# Mutating a nanobody against a putative nucleic acid-binding protein

The target is a putative nucleic acid-binding protein from Alphaproteobacteria.

Target sequence: MPPIGLSSIVAHELYFGAHKSAKVQHNLETLRLLFADFPILDFDQRDAFTAGEVRAVLAVKGTPIGPYNALIAGQAKARGLVLVTNNLDEFNRVDGLRVEDWSVDQGAPS

Starting nanobody, numbered sequentially along the chain: QLQLVESGGGLVQAGGSLRLSCTASGRSLQLGWFRQGPGKEREFVARIQLVLGIKYYADSVKGRFTISRDNAKNTLYLQMNSLKSEDTAVYYCAAHLRSRGFSVDSVDSWGKGTRVTVSS

Predicted complex (target, then binder):
Amino acid sequence: MPPIGLSSIVAHELYFGAHKSAKVQHNLETLRLLFADFPILDFDQRDAFTAGEVRAVLAVKGTPIGPYNALIAGQAKARGLVLVTNNLDEFNRVDGLRVEDWSVDQGAPS
Amino acid sequence: QLQLVESGGGLVQAGGSLRLSCTASGRSLQLGWFRQGPGKEREFVARIQLVLGIKYYADSVKGRFTISRDNAKNTLYLQMNSLKSEDTAVYYCAAHLRSRGFSVDSVDSWGKGTRVTVSS
Repeated sequence: MPPIGLSSIVAHELYFGAHKSAKVQHNLETLRLLFADFPILDFDQRDAFTAGEVRAVLAVKGTPIGPYNALIAGQAKARGLVLVTNNLDEFNRVDGLRVEDWSVDQGAPS
Repeated sequence: QLQLVESGGGLVQAGGSLRLSCTASGRSLQLGWFRQGPGKEREFVARIQLVLGIKYYADSVKGRFTISRDNAKNTLYLQMNSLKSEDTAVYYCAAHLRSRGFSVDSVDSWGKGTRVTVSS
């Protein structure tokens, strides 16, 4: 299985979900266990540069994506990573970003 | 302590479909299915990572079986399509506390199993 890291932006979304939930303590403990098994990729200055570029390019094209998704995409692109997501509609708009959806069977390659 | 209760097993003709259910209580990061056919060792079928939604399948079931979860009902499903006689087995729901590892030796909890028989 290839190594998997979690964007700190994704981690923040998961923490938001846990703090909003009916079972805050339960869900925070679940996240503690999750993050023990996957490294979290901090959002740094080079990620910010690429995320800003991604966001500006898409705004000029009139096809913006969600602002948090722009940060995630910028981080993955800056680092040459494959982004694993089921939101292909937005992330496929980002030029030079490799996107895969592991929630569906990949089927035979075309 | 996880409680795992399977249901949905039965007799079905080859080419048919069946949906297994597993009600899970307690904390885990992975849920999945194993099966044990007559005279065979228990083998991995499918699993899902519960937070990230990543799904894994044994090669023998890819394209025919689909694992899914209903968070509101705390229920794991295995949709089995295009069933073959080789799919005849007792199917076990399994849970693991961690997001890495999912084998007979690593899972933390097992259900009692539900029998699936695929006839010719």

All structures and binding effects described here come from prediction rather than measurement.

## Variant 1: V51I and R100S

Binder Val51, in the second binding loop (CDR2), rests against the target's helical Leu14 and Leu34. Binder Arg100, in CDR3, touches target Asp37 and hydrogen-bonds to its backbone. The predicted consequence of V51I with R100S is weakened binding.

No reliable pose emerges, and the effects of the two mutations cannot be separated. The starting design remains the parent sequence, the best so far and the one to which mutations are applied.

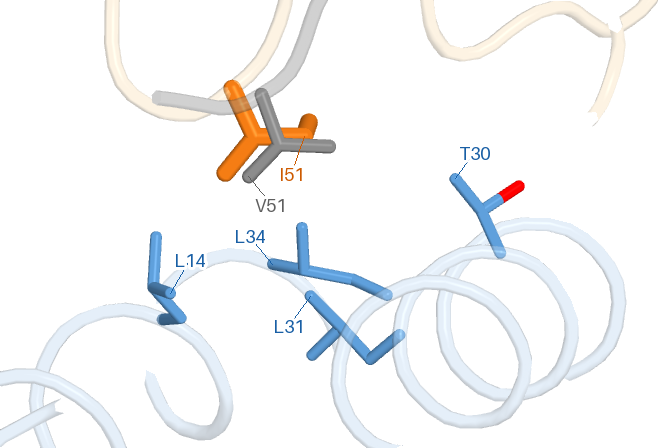
V51I, with the old side chain in gray, the new one in orange, and target Leu14, Thr30, Leu31 and Leu34 in blue. In every panel, a dashed line is a polar contact in that particular model; the text follows the consensus of the predictions, so the two can differ.

## Variant 2: I54W

Binder Ile54, in CDR2, packs against only target Trp102. With I54W, the design is predicted to rank far above the parent sequence as a binder.

The tryptophan keeps that contact and also reaches target Ile4, Phe38 and Val84. Its broad ring probably covers a hydrophobic patch of loop residues that isoleucine cannot span. Elsewhere, binder Lys62 meets target Gly107, while binder Leu52 and Tyr56 lose target Phe38 and Met1, respectively. I54W joins the parent sequence.

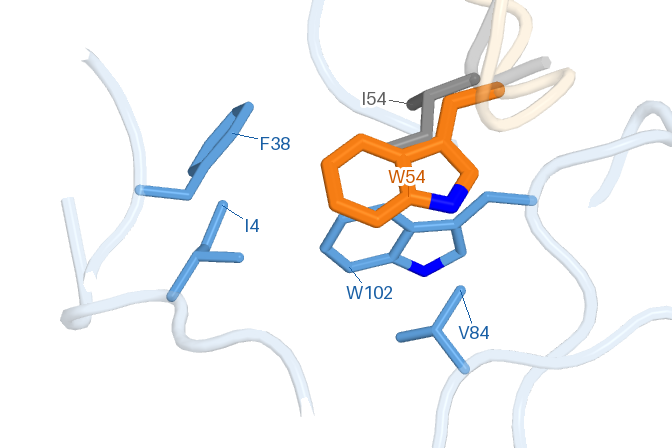
I54W with target Ile4, Phe38, Val84 and Trp102.

## Variant 3: R100Y

Binder Arg100 now lies against target Asp37 and Phe38, hydrogen-bonding to the Asp37 backbone. If the binder takes on R100Y, its engagement with the target is expected to be impaired.

Tyrosine keeps these contacts. Binder Arg27 gains target Leu33 and binder Ser99 adds a hydrogen bond to target Asp37, though binder Lys62 leaves target Gly107. The contacts do not clearly explain the decline, and Arg100 stays.

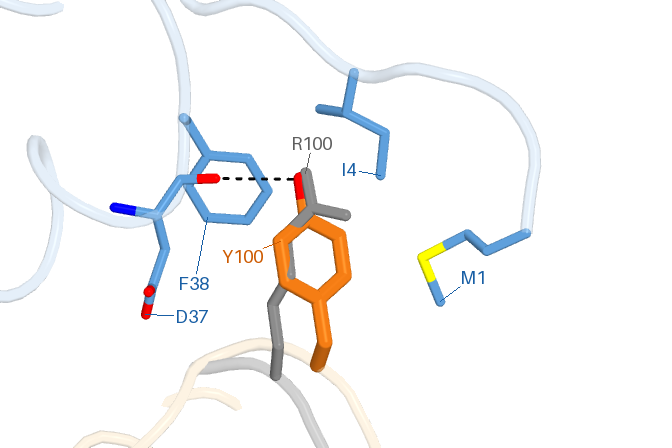
R100Y with target Met1, Ile4, Asp37 and Phe38.

## Variant 4: L29W and G53M

Binder Leu29, in CDR1, sits against Thr30, Leu33 and Leu34 on a target helix. Binder Gly53, in CDR2, only grazes target Trp102 and Ser103. Think of L29W with G53M as a large downgrade to predicted binding.

The variant cannot be placed on the target with confidence. Both mutations add bulk, so crowding is plausible, but either could be responsible. Neither is kept.

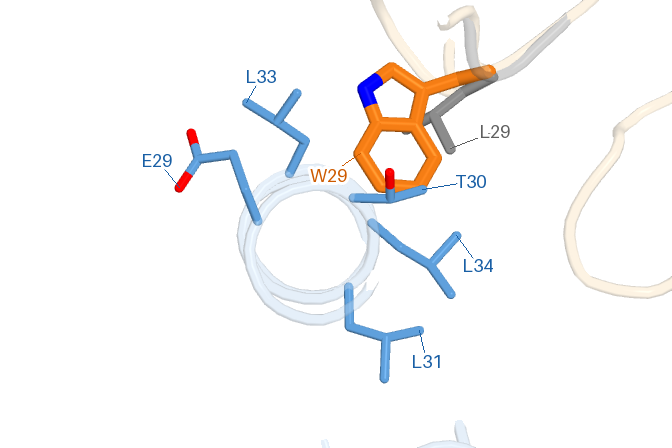
L29W, laid onto the earlier design's pose, with target Glu29, Thr30, Leu31, Leu33 and Leu34.

## Variant 5: L52M and Y56I

Binder Leu52, in CDR2, contacts target Leu6 and Leu34, while Tyr56, at that loop's edge, brushes target Trp102. Binding is modelled for L52M with Y56I, and the pair hurts it.

Binder Met52 retains only target Leu6, and binder Ile56 meets target Ala108. Binder Arg27 and Lys62 lose target Thr30 and Gly107, respectively, and the backbone of binder Gly63 loses its hydrogen bond to target Asp105. These scattered losses may outweigh the gain, though neither mutation can be singled out. The parent sequence stands.

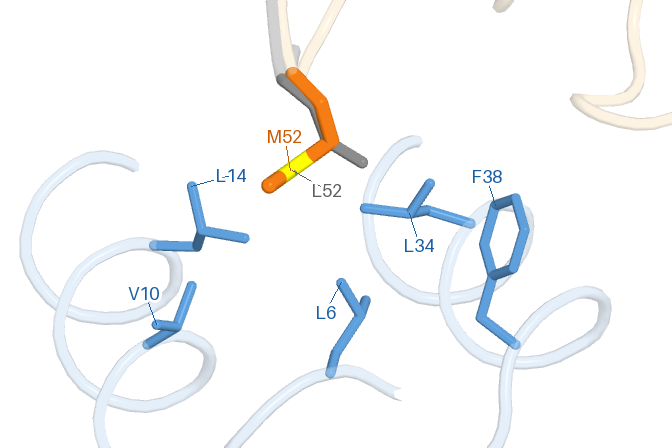
L52M with target Leu6, Val10, Leu14, Leu34 and Phe38.

## Variant 6: L29W

Here binder Leu29, which touches target Thr30, Leu33 and Leu34, changes alone. The computed consequence of L29W is greatly weakened binding.

There is no trustworthy pose to inspect, but L29W evidently does harm without G53M. A rigid indole ring may be too large for the place leucine occupies against the helix. Leu29 stays.

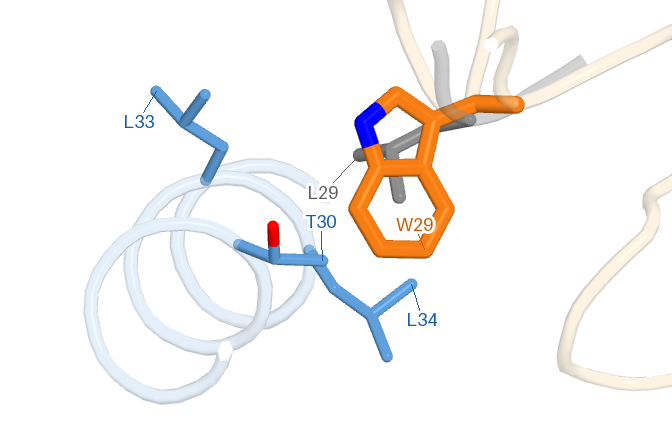
L29W with target Thr30, Leu33 and Leu34.

## Variant 7: L29D and S99T

Binder Leu29 covers target Thr30, Leu33 and Leu34. Binder Ser99, in CDR3, touches target Asp37 and Phe38 and makes a backbone hydrogen bond to Asp37. With L29D and S99T, the design is expected to rank far below the parent sequence as a binder.

Its pose is uncertain. Aspartate could put a charge against the target's leucines, which is costly because it must shed water, and threonine's extra methyl could crowd CDR3. This pair does not distinguish those explanations, and both mutations are dropped.

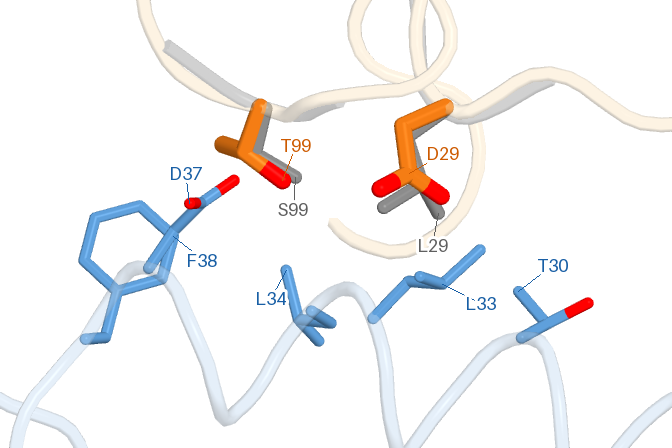
S99T and L29D with target Thr30, Leu33, Leu34, Asp37 and Phe38.

## Variant 8: V51I and W54I

Binder Val51 touches target Leu14 and Leu34, and binder Trp54 spans target Ile4, Phe38, Val84 and Trp102. If the binder takes on V51I and W54I, its predicted engagement is severely impaired.

Ile51 keeps valine's partners, whereas Ile54 holds only target Trp102. Binder Leu52 and Tyr56 regain target Phe38 and Met1, respectively. Since this undoes the gain seen in variant 2, losing the tryptophan is the likelier cause. The parent sequence is unchanged.

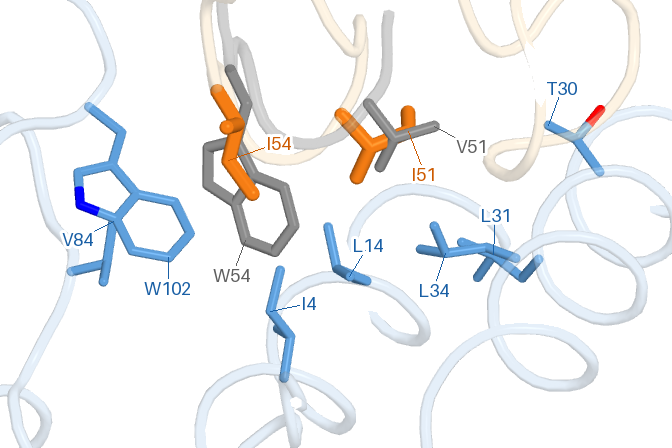
W54I and V51I with target Ile4, Leu14, Thr30, Leu31, Leu34, Val84 and Trp102.

## Variant 9: G53Y

Binder Gly53 makes only glancing contact with target Trp102 and Ser103. Think of G53Y as a roughly neutral mutation for predicted binding.

Tyrosine likewise just skims those residues, suggesting that its ring finds little target surface to cover. Binder Lys62 loses target Gly107, and binder Gly63 its hydrogen bond to target Asp105, at no clear cost. The parent sequence keeps glycine.

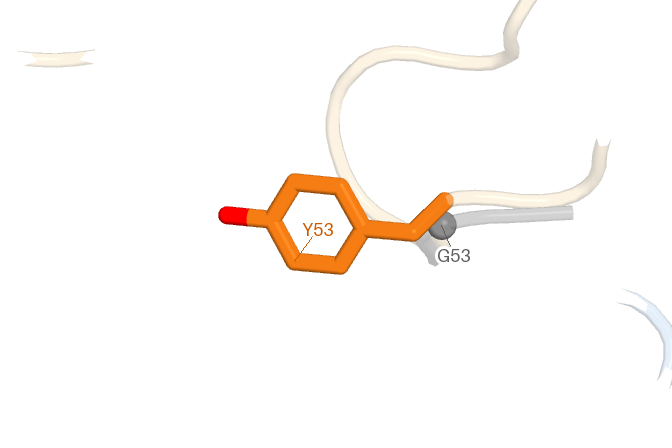
G53Y, with no target residue close enough to be drawn.

## Variant 10: Q49H and Y56R

Binder Gln49, early in CDR2, scarcely reaches target Leu34, and binder Tyr56 lightly touches target Trp102. Binding is modelled for Q49H with Y56R, and the pair helps it.

His49 remains marginal, while Arg56 lies against Gln106 in the target's C-terminal tail. Binder Lys62 forms a salt bridge with target Asp105, binder Arg27 gains target Leu33, and binder Leu52 trades target Leu6 for Phe38. Binder Gly63 loses its hydrogen bond to target Asp105, and binder Arg100 its packing against target Asp37.

A long, positive side chain may suit this polar, acidic tail, but the credit belongs to the pair. Both join I54W in the parent sequence.

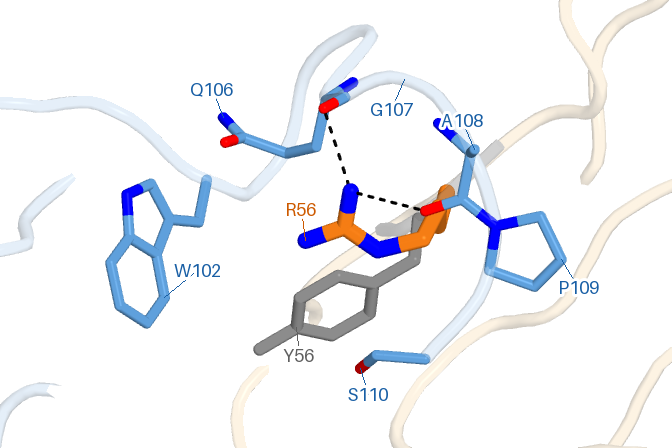
Y56R with target Trp102, Gln106, Gly107, Ala108, Pro109 and Ser110.

## Variant 11: S99D

Binder Ser99 now hydrogen-bonds to target Asp37 through both backbone and side chain, and nestles against Asp37 and Phe38. The predicted consequence of S99D is much weaker binding.

Aspartate keeps the packing and backbone bond and adds target Leu34, but it loses the side-chain bond and brings a negative charge close to target Asp37. Binder Arg98 also stops packing against that residue. Replacing a hydrogen bond with repulsion probably explains the drop. Ser99 stays.

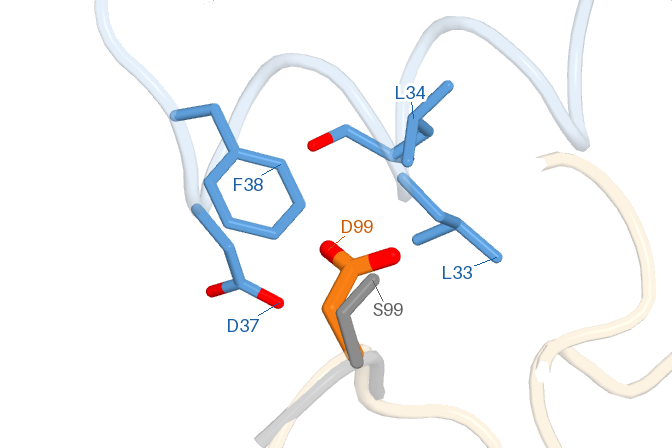
S99D with target Leu33, Leu34, Asp37 and Phe38.

## Variant 12: W54L

Binder Trp54 bridges target Ile4, Phe38, Val84 and Trp102. With W54L, the design is predicted to rank far below the parent sequence as a binder.

Leucine manages only a faint contact with target Val84, and the hydrogen bond between the backbones of binder Lys55 and target Trp102 disappears. Being hydrophobic seems insufficient without the reach of a large ring. W54L is discarded.

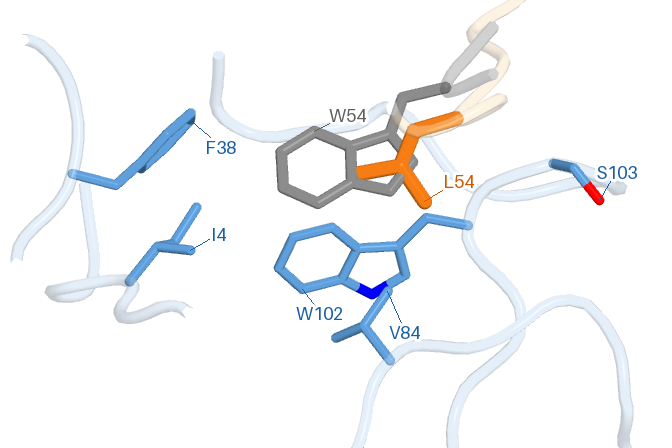
W54L with target Ile4, Phe38, Val84, Trp102 and Ser103.

## Variant 13: R100Y

In the current parent sequence, binder Arg100 leans only on target Phe38. If the binder takes on R100Y, its engagement is expected to be roughly preserved.

Tyrosine touches both target Asp37 and Phe38 without a clear benefit, so Arg100 stays. The same mutation was unfavorable in variant 3, before Q49H and Y56R, which suggests that its effect depends on the rest of the interface.

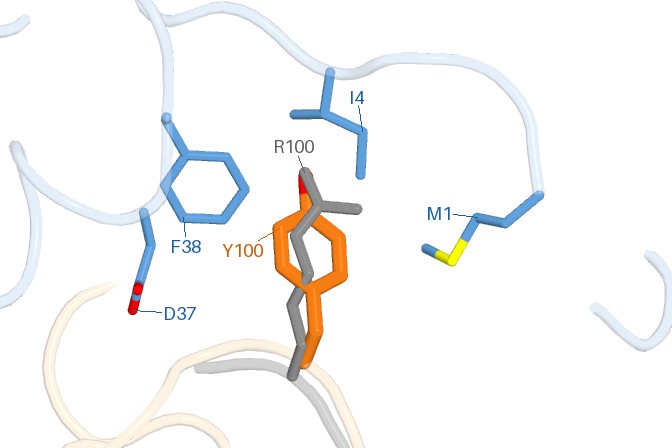
R100Y with target Met1, Ile4, Asp37 and Phe38.

## Variant 14: W54I

Binder Trp54, in contact with target Ile4, Phe38, Val84 and Trp102, returns to the starting residue with no accompanying mutation. Think of W54I as a major downgrade to modelled binding.

Isoleucine again reaches only target Trp102, and binder Lys62 loses its salt bridge to target Asp105. This supports the inference that uncovering the hydrophobic patch drove the decline in variant 8. Trp54 stays.

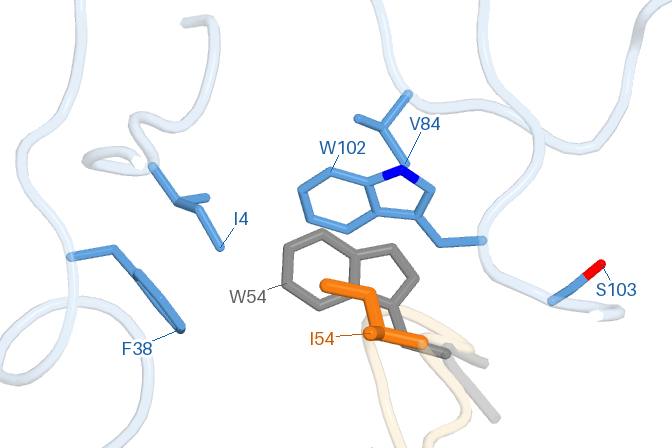
W54I with target Ile4, Phe38, Val84, Trp102 and Ser103.

## Variant 15: V51I

Binder Val51 sits against target Leu14 and Leu34. Binding is computed for V51I alone, which helps it.

Isoleucine keeps both contacts and extends to target Thr30. Its extra carbon probably fills a small space while preserving valine's branched shape. In variants 1 and 8, the partner mutations or the different parent sequences may have hidden this benefit. V51I is carried forward.

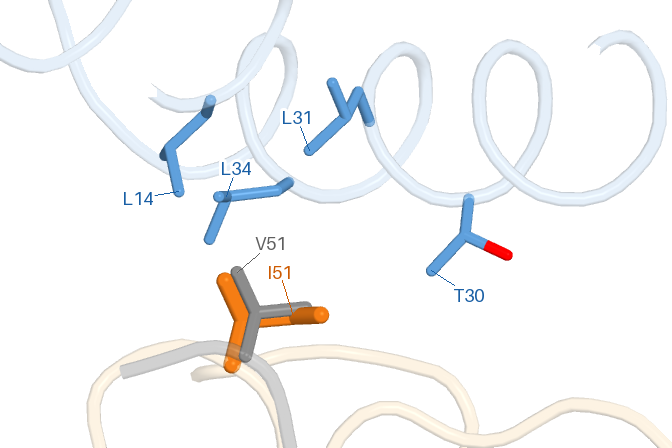
V51I with target Leu14, Thr30, Leu31 and Leu34.

## Variant 16: S99V

Binder Ser99 touches target Phe38 and Asp37, with backbone and side-chain hydrogen bonds to the latter. The predicted consequence of S99V is sharply weakened binding.

No dependable pose results. Valine lacks a hydroxyl and adds a branch near the backbone, so it may both lose a bond and crowd the site. A need for a small hydrogen-bond donor would also fit the aspartate and threonine variants. Serine is retained.

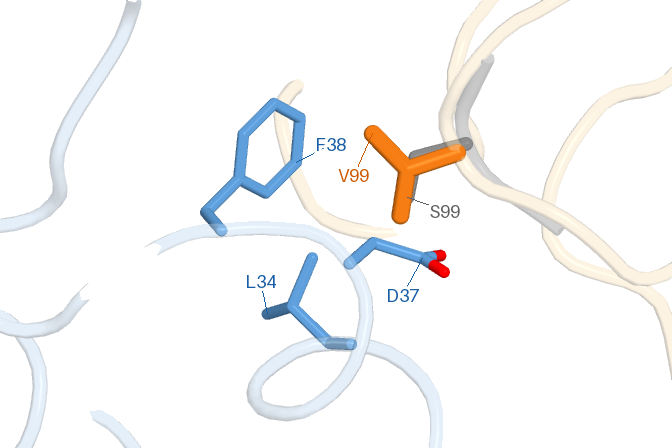
S99V, laid onto the earlier design's pose, with target Leu34, Asp37 and Phe38.

## Variant 17: H49V

Binder His49 only brushes target Leu34. With H49V, the design is expected to rank below the parent sequence as a binder.

Valine makes no consistent target contact. Binder Arg27 and Leu97 both lose target Leu33, and binder Arg47 loses its hydrogen bond to the backbone of target Pro109, although binder Lys55 gains a backbone bond with target Gln106. Histidine may act indirectly, by positioning other binder residues. It stays.

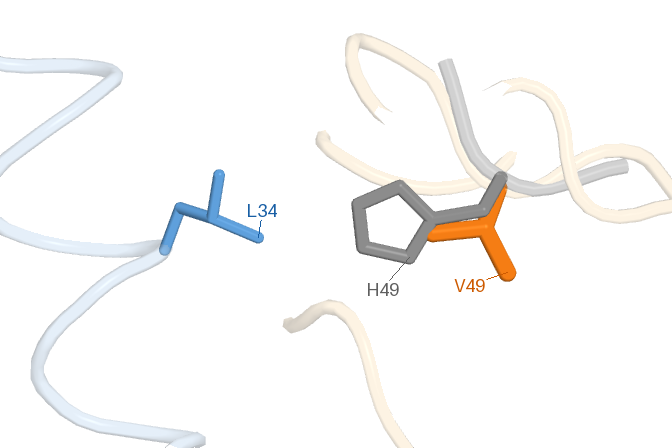
H49V with target Leu34.

## Variant 18: W54F

Binder Trp54 lies across target Ile4, Phe38, Val84 and Trp102. If the binder takes on W54F, its engagement is predicted to be impaired.

Phenylalanine holds target Val84 and Trp102 but misses Ile4 and Phe38. Binder Leu52 and Lys62 gain packing against target Leu6 and Asp105, respectively. The smaller ring appears to replace tryptophan partly, costing less than leucine or isoleucine does. Trp54 is kept.

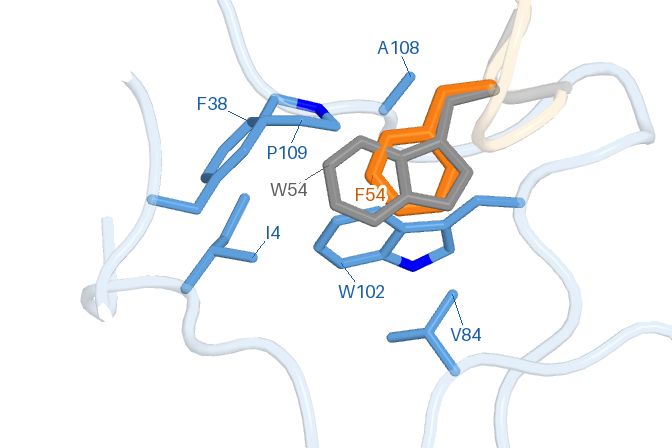
W54F with target Ile4, Phe38, Val84, Trp102, Ala108 and Pro109.

## The resulting design

The best design carries Q49H, V51I, I54W and Y56R. Its predicted binding is far better than that of the starting nanobody, and its interface is modelled with confidence.

Final sequence: QLQLVESGGGLVQAGGSLRLSCTASGRSLQLGWFRQGPGKEREFVARIHLILGWKRYADSVKGRFTISRDNAKNTLYLQMNSLKSEDTAVYYCAAHLRSRGFSVDSVDSWGKGTRVTVSS

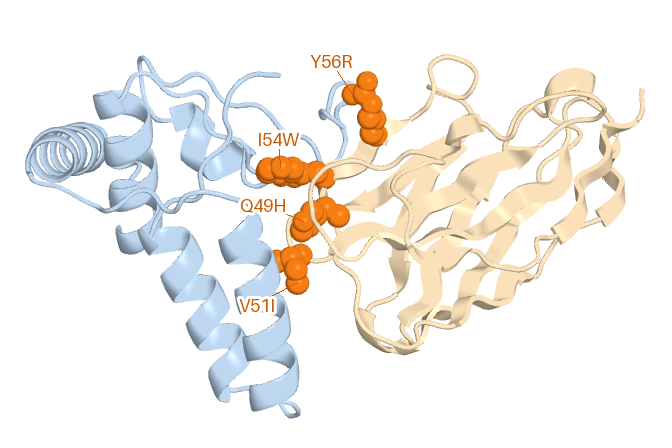
The whole final complex, with the target in pale blue, the binder in pale orange, and side chains that differ from the start as orange spheres.

## What this target wants from a binder

The predictions favor tryptophan at binder position 54, spanning target Ile4, Phe38, Val84 and Trp102. Against the target's helical surface of Leu14, Thr30, Leu33 and Leu34, they favor medium-sized aliphatic side chains: binder Leu29, Ile51 and, on less direct evidence, Leu52.

At target Asp37, they favor the small hydroxyl-bearing Ser99 of the binder, alongside a salt bridge from binder Arg98, which is never varied. Binder His49 and Arg56 are favored as a pair, with Arg56 reaching target Pro109 and Ser110 in the final model. Tyrosine at binder position 53 or 100 brings no predicted gain.

The predictions argue against shrinking binder residue 54, placing tryptophan at 29 or valine at 49, and giving 99 an acidic or branched hydrophobic side chain. Aspartate at 29 and threonine at 99 are also suspect, though they are tested only together.